# Antibody mutations against a YcfA-like protein

The target is a YcfA-like protein from Marine Group I: MKIKDYPELSWKQIQQVLENKGYVEIQMNEKCYIHLQKDKKNVRIIKVEKVPRLFLQHIINETRIPIEAFVNAK

The starting antibody Fv, numbered sequentially along each chain, is: VH: EVQLQQSGAELVRPGALVKLSCKASGFTVSEFNMHWVKQRPEQGLELIGWILPRFDIIIYDPKFQDKASITADTSSNTAYLQLSSLTSEDTAVYYCARYDGFYIKYWGQGTTLTVSS VL: DIKMTQSPSSMSASLGESVTITCKASRDIYNVLSWYQQKPWKSPKTLIYYTDKLADGVPSRFSGSGSGQDYSLTISSLESDDTATYYCLQTLSDLPTFGSGTKLELK

A model of the two together, with the target as the first chain:
């Protein structure tokens, strides 16, 4: 699937997809990033309203969550 | 291939201002957290701060907030560290580095700054 | 601000021995910790990330472990080339912080 087909999601939309897959937010009061963890997999998400498609690609690669879950979150 | 090419050694007088550069190749500087790290002679590594140019996000360690200014120029694919009001405490090697995921993956070769009275 | 307390500050060891360097964080950092090797007059080099994952090209005699606040780097079967200073780094927070470093000398 080409990068141009990736959705443009907010950080909260991405967080919701990860939480639906069992990721849990690490309680932090940080300004720039939110962190989620499931087992030994860690994800960080830049806190912006339009997360770049390349950043979403990195999240997909680390989590192995199918892109369809993110497309449906739109 | 990813490379970070830093500017050459500097010898300056106290009170001066210096601007160090870090030219990136093999990637677009605006898409990554670009870190600046200070190492005084025979001392450890200290983070000065970082920039994520795409979003105009800049974070400084409070110790450097009034000393350092971090910028980037996407047209030249270069990150910069400006240091002001130089003293002997600023004599150090300065590294730029690219942050990948949850660790610093690529390091520049370092720039030696000597502040001599 | 997350403080990293690294120990020991220096050590000597013989070829073929095993050594362990520790870092203690001032709070749980959820395994978001990396280890760096720096040889004299050289840039730092990444050894380990996410506590226990080896960076590309790093020999398996380097290993990392830990959780919560307590983390360790172990170097087994020491070689003369391992003479360097080692640093831990937490990158959980927006302001990453280094440990103070451990200088390792062979013989």
């Amino acid at each position: 699937m080409k990068i141009k087909d990736y959705p443009e999601l907010s950080w909260k939309q991405i967080q919701q997809v990860l939480e639906n897959k069992g990721y849990v937010e690490i309680q932090m009061n940080e300004k720039c990033y939110i962190h989620l963890q499931k087992d030994k997999k860690n994800v960080r998400i830049i806190k912006v309203e339009k997360v770049p498609r390349l950043f979403l690609q990195h999240i997909i690669n680390e989590t192995r969550i199918p892109i369809e879950a993110f497309v449906n979150a739109k | 291939e990813v490379q970070l090419q830093q500017s050459g050694a500097e010898l300056v007088r106290p009170g001066a201002l210096v601007k160090l550069s870090c030219k990136a190749s093999g990637f677009t500087v605006s898409e990554f957290n670009m870190h600046w790290v200070k190492q005084r002679p025979e001392q450890g590594l200290e983070l000065i701060g970082w920039i994520l140019p795409r979003f105009d996000i800049i974070i400084y360690d409070p110790k450097f907030q009034d000393k350092a200014s971090i910028t980037a120029d996407t047209s030249s694919n270069t990150a910069y560290l400006q240091l002001s009001s130089l003293t002997s405490e600023d004599t150090a090697v300065y590294y730029c580095a690219r942050y990948d995921g949850f660790y610093i993956k690529y390091w520049g070769q370092g720039t030696t700054l000597t502040v001599s009275s | 601000d997350i403080k990293m307390t690294q120990s020991p500050s220096s050590m000597s060891a013989s070829l073929g021995e095993s050594v362990t360097i520790t870092c203690k964080a001032s709070r749980d950092i959820y395994n978001v910790l990396s280890w760096y090797q720096q040889k004299p007059w050289k840039s730092p080099k990444t050894l380990i990330y996410y506590t226990d994952k080896l960076a590309d090209g790093v020999p398996s005699r380097f290993s990392g472990s830990g959780s919560g606040q307590d983390y360790s780097l172990t170097i087994s079967s020491l070689e003369s080339d391992d003479t360097a200073t080692y640093y831990c780094l937490q990158t959980l927070s927006d302001l990453p912080t280094f440990g103070s470093g451990t200088k390792l000398e062979l013989k």

All structures and binding outcomes here are computed predictions, and none comes from an experiment.

## 1. Light D94R

Q: What happens when light D94R reverses a charge in CDR-L3?

A: The mutation is predicted to be severely damaging. Light D94 lies near the like-charged target E30, so arginine looks attractive, yet the design has no reliable binding pose. The aspartate also hydrogen-bonds to the backbone of target K31 and C32, which may matter more than the repulsion.

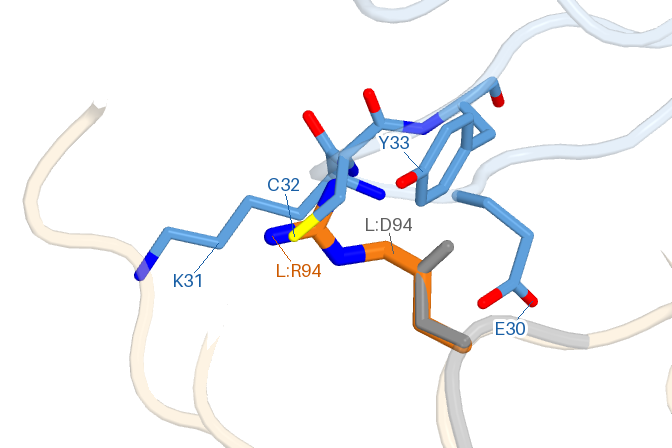
Light D94R is overlaid on the earlier pose, with the old side chain gray, the new one orange, and target E30, K31, C32 and Y33 blue. In every panel, a dashed line is a polar contact in that particular model; some don't hold up in repeat predictions, and the text doesn't count them.

## 2. Heavy L52F and Y99N

Q: How does the design fare with heavy L52F in CDR-H2 and heavy Y99N in CDR-H3?

A: It ranks far worse than the incumbent, still the starting design. There, heavy L52 rests against target I46, and heavy Y99 against target R44. The mutant cannot be placed with confidence, and neither mutation can be blamed individually.

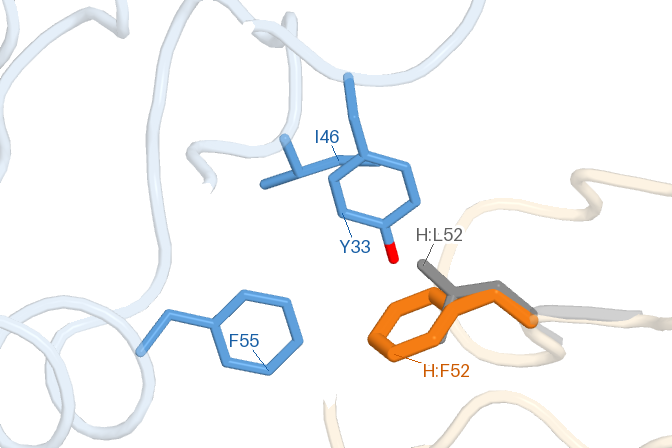
Heavy L52F is overlaid on the earlier pose beside target Y33, I46 and F55.

## 3. Light Y30R and D94G

Q: What if light Y30R in CDR-L1 accompanies light D94G?

A: The pair is expected to reduce affinity sharply. In the incumbent, light Y30 touches target I26 and forms a backbone hydrogen bond to target Q37. Glycine removes the light D94 carboxylate, a plausible cost, but two mutations and an uncertain pose leave the cause open.

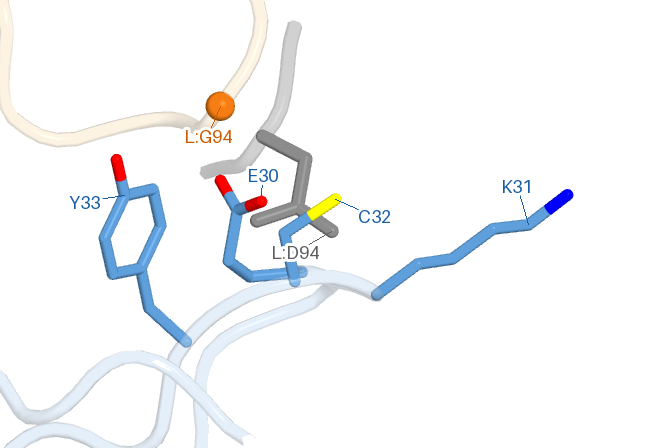
Light D94G is shown with target E30, K31, C32 and Y33.

## 4. Heavy F55M

Q: What does heavy F55M do in CDR-H2?

A: The predicted effect is strongly negative. Heavy F55 lies against target V48 and P52, and with methionine no dependable pose emerges. Both side chains are hydrophobic, so this patch may prefer the shape of a rigid, flat ring.

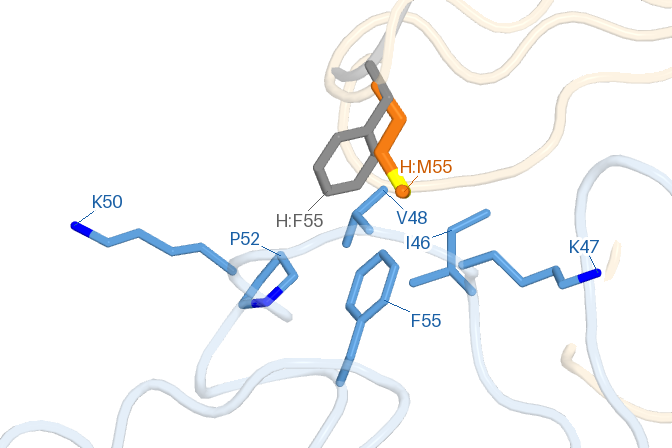
Heavy F55M is overlaid on the earlier pose near target I46, V48, P52 and F55.

## 5. Light Y50W and L92Y

Q: What comes of enlarging side chains in CDR-L2 and CDR-L3 with light Y50W and L92Y?

A: The pair is predicted to be tolerated, ranking about level, and the incumbent stays. Before, light Y50 contacts target N42 and bonds to its backbone, while light L92 touches target M28 and H35. Afterward, light W50 meets target Y33, R44 and I46, and light Y92 meets target I46 and F55. The pose differs, so the tie says little about room at the original sites.

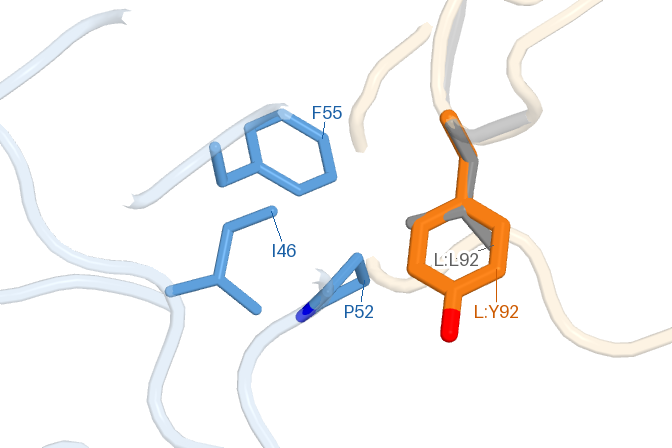
Light L92Y appears with target I46, P52 and F55, with the old binder overlaid on the new pose.

## 6. Heavy F55H and light L92I

Q: Where does a design with heavy F55H and light L92I rank?

A: It ranks far worse, with no trustworthy pose. Histidine puts a polar ring where phenylalanine meets the nonpolar target V48 and P52. Isoleucine shifts the branch point of the side chain touching target M28 and H35. Either could be responsible.

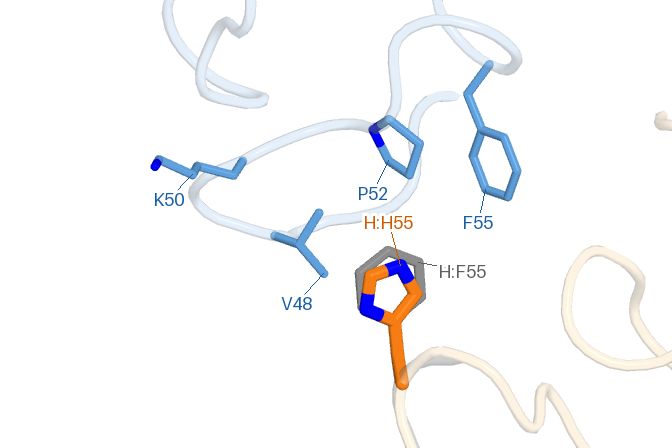
Heavy F55H is overlaid on the earlier pose beside target V48, K50, P52 and F55.

## 7. Heavy N33Q and G101F

Q: What follows from heavy N33Q in CDR-H1 together with heavy G101F in CDR-H3?

A: The pair is expected to enhance affinity, and both enter the incumbent. Heavy Q33 keeps the hydrogen bond to target Y33 and adds packing against it. Where glycine only grazes target R44, heavy F101 makes a backbone hydrogen bond to it and lies against target F55 and H58. Covering that helical surface plausibly helps, though the mutations share the credit.

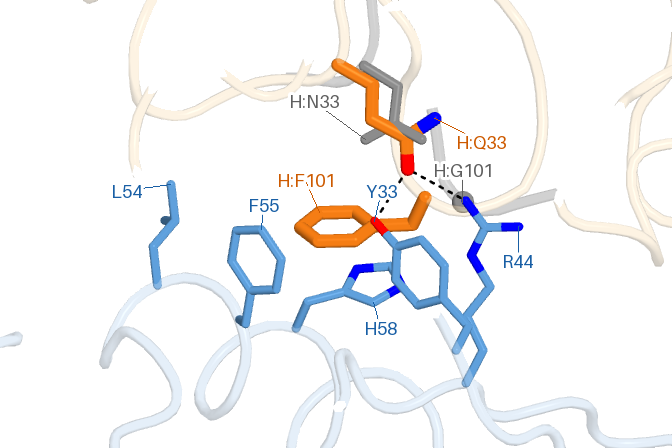
Heavy G101F and N33Q are shown with target Y33, R44, L54, F55 and H58.

## 8. Heavy Y99F

Q: What happens when heavy Y99F removes a hydroxyl from CDR-H3?

A: The predicted effect is positive, and the mutation is kept. In the incumbent, heavy Y99 hydrogen-bonds to target R44, whereas phenylalanine scarcely reaches it. The contacts do not explain the gain, although a hydrogen bond need not repay the cost of taking polar groups out of water.

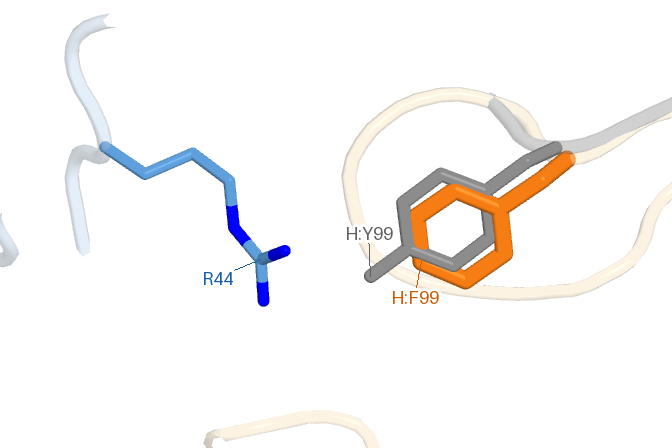
Heavy Y99F is shown beside target R44.

## 9. Light D94Y

Q: How does an aromatic side chain fare in light D94Y?

A: This design ranks far worse. Tyrosine keeps the backbone hydrogen bond to target E30 and touches target E30 and K31, but the bonds to the backbone of target K31 and C32 disappear. Heavy I57 replaces heavy W50 against target C32, and light L92 gains a backbone bond to target R44. These shifts apparently cannot make up for the carboxylate.

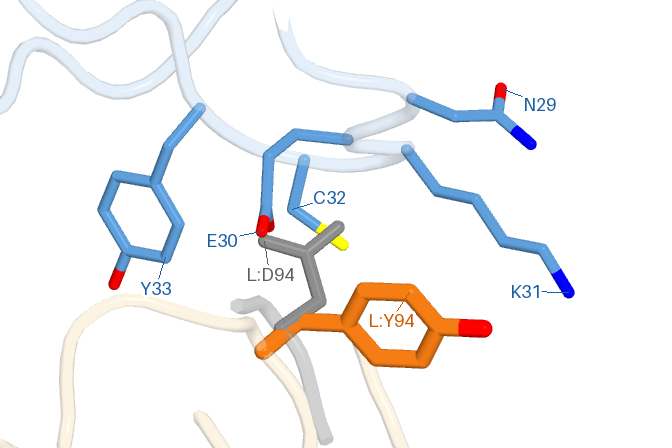
Light D94Y is shown with target N29, E30, K31, C32 and Y33.

## 10. Light V32Y

Q: What does the added bulk of light V32Y do in CDR-L1?

A: It is predicted to be advantageous and joins the incumbent. Valine touches target N42, while tyrosine reaches target R44 too, and aromatic rings often pair well with arginine. Elsewhere, heavy F32 meets target L54, heavy R54 forms a salt bridge with target E8, and light Y30 reaches target M28. Heavy F102 leaves target N42, V43 and R44, so the gain may reflect a wider rearrangement.

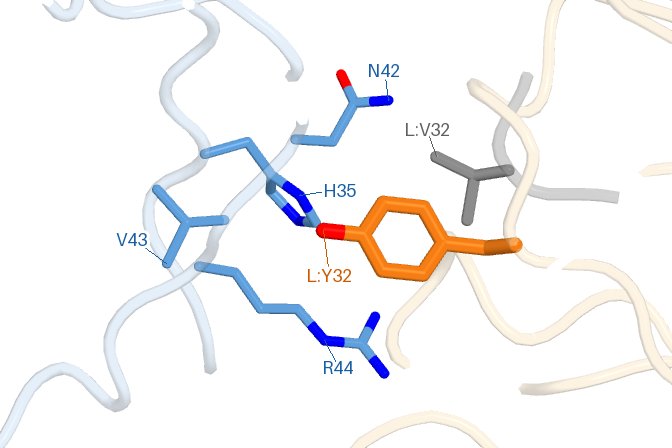
Light V32Y is shown with target H35, N42, V43 and R44.

## 11. Heavy F55A

Q: What if heavy F55A trims the side chain to a methyl group?

A: The mutation is expected to reduce affinity. Alanine still touches target V48 but loses target P52. Among other shifts, heavy F101 picks up target P52 and gives up target H58. As with methionine and histidine, the result suggests that a nonpolar ring fits this patch best.

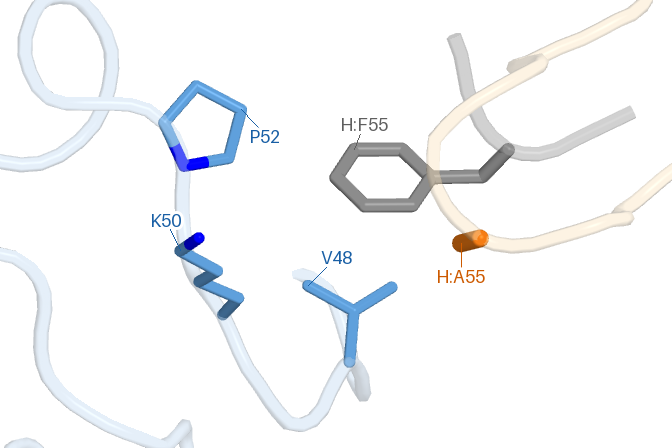
Heavy F55A is shown with target V48, K50 and P52.

## 12. Heavy E31A and light Y30L

Q: What results from combining heavy E31A in CDR-H1 with light Y30L?

A: The predicted effect is strongly negative. Heavy E31 only brushes target P52 and F55, and alanine brushes just the proline. Light L30 touches target M28 and N42 but lacks the tyrosine's contact with target I26 and its backbone bond to target N42. Heavy L52, R54 and F101 also lose contacts. The light mutation looks the likelier cause, but it is not tested alone.

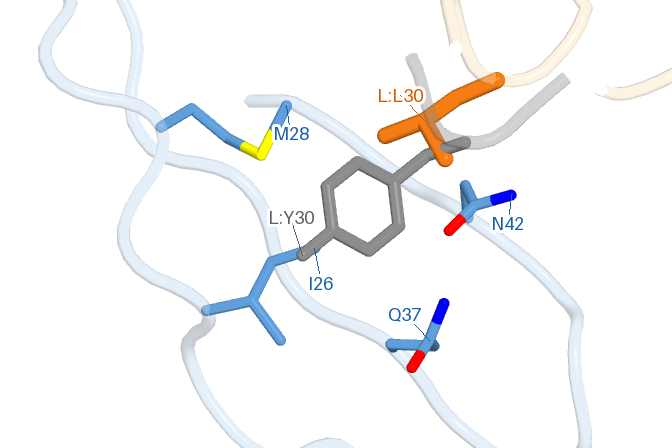
Light Y30L is shown with target I26, M28, Q37 and N42.

## 13. Light Y50S and T91W

Q: What happens when light Y50S and T91W move bulk from CDR-L2 to CDR-L3?

A: The design ranks worse. Serine loses the tyrosine's hydrogen bond to target N42, and tryptophan trades the threonine's backbone bond to target R44 for packing. Heavy Q33 and F99 gain contacts with that arginine, but heavy F101 loses its bond to it, and the salt bridge to target E8 breaks. The new contacts seem a poor exchange.

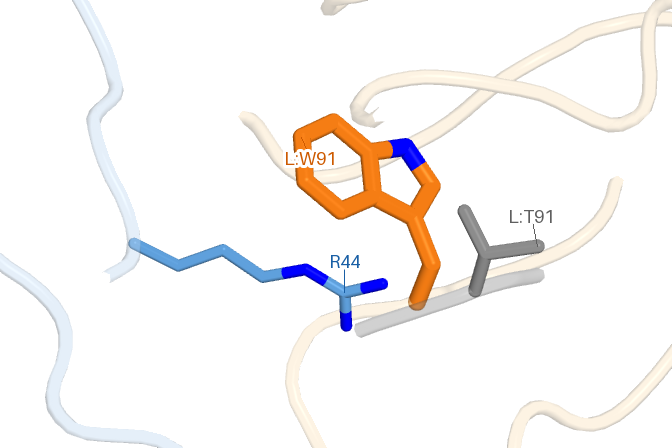
Light T91W is shown beside target R44.

## 14. Heavy F101R and light L92T

Q: How do the more polar side chains of heavy F101R and light L92T fare?

A: Together they are predicted to be damaging. Heavy R101 stays against target H58 and forms a salt bridge with target E62, but loses target F55 and the backbone bond to target R44. Light T92 keeps target M28 while its backbone bond moves from target R44 to H35. The new charge pair apparently fails to offset the combined losses.

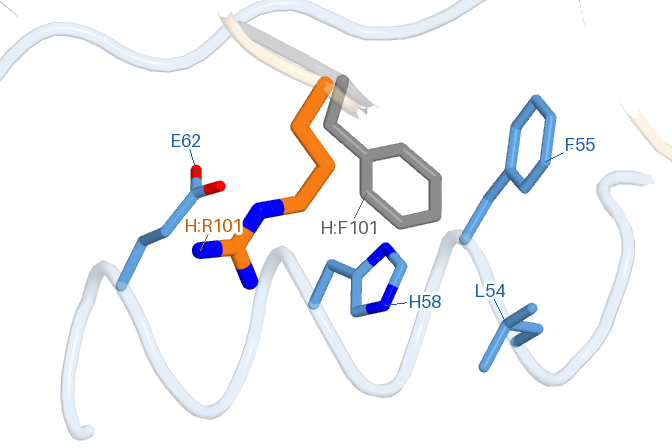
Heavy F101R is shown with target L54, F55, H58 and E62.

## 15. Light D94L

Q: What does light D94L do, with a similar shape but no charge?

A: It is expected to reduce affinity greatly. Leucine preserves packing against target E30, K31 and C32 and the backbone bond to E30, yet cannot accept hydrogen bonds from the other two as the carboxylate does. Heavy W50 and I59 also lose target C32, and heavy L52 loses target F55. The aspartate's bonds probably position the wider interface.

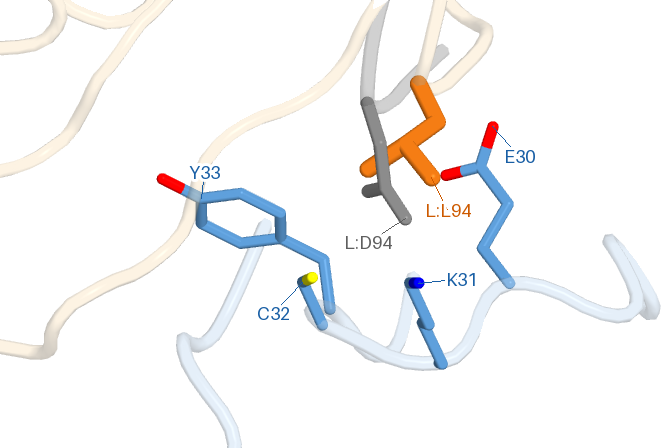
Light D94L is shown with target E30, K31, C32 and Y33.

## What the predictions favor

Design 10 is the overall best and ranks far better than the start, carrying heavy N33Q, Y99F and G101F with light V32Y: VH: EVQLQQSGAELVRPGALVKLSCKASGFTVSEFQMHWVKQRPEQGLELIGWILPRFDIIIYDPKFQDKASITADTSSNTAYLQLSSLTSEDTAVYYCARFDFFYIKYWGQGTTLTVSS VL: DIKMTQSPSSMSASLGESVTITCKASRDIYNYLSWYQQKPWKSPKTLIYYTDKLADGVPSRFSGSGSGQDYSLTISSLESDDTATYYCLQTLSDLPTFGSGTKLELK

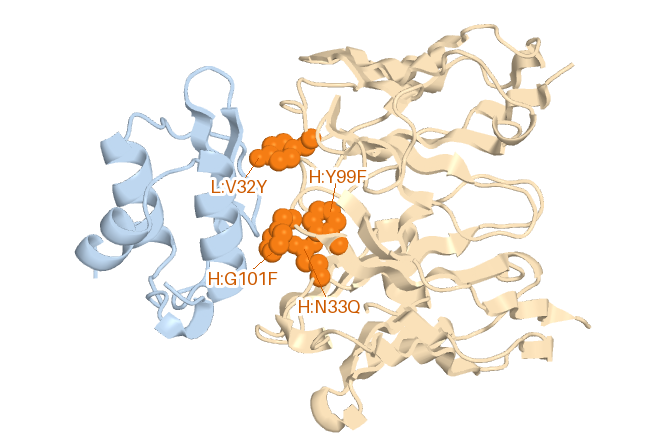
The final complex shows the target in pale blue, the binder in pale orange, and the mutated side chains as orange spheres.

On the light chain, the predictions favor aspartate at 94, a short hydrogen-bond acceptor for the backbone of target K31 and C32. They favor tyrosines at light 30, 32 and 50, spanning target I26, M28, N42 and R44, with light T91 and L92 making backbone bonds to that arginine.

On the heavy chain, they favor phenylalanine at 55 against target V48 and P52, and at 101 against target F55 and H58. Heavy Q33 supplies an amide for target Y33, and heavy 99 does better as phenylalanine than as tyrosine. The evidence is cleanest at light 32 and 94 and heavy 55 and 99, where mutations are tested alone.

The predictions argue against replacing light D94 merely because target E30 is nearby, swapping the heavy F55 ring for a small or flexible side chain, or giving up backbone bonds to target R44 for new packing or a salt bridge.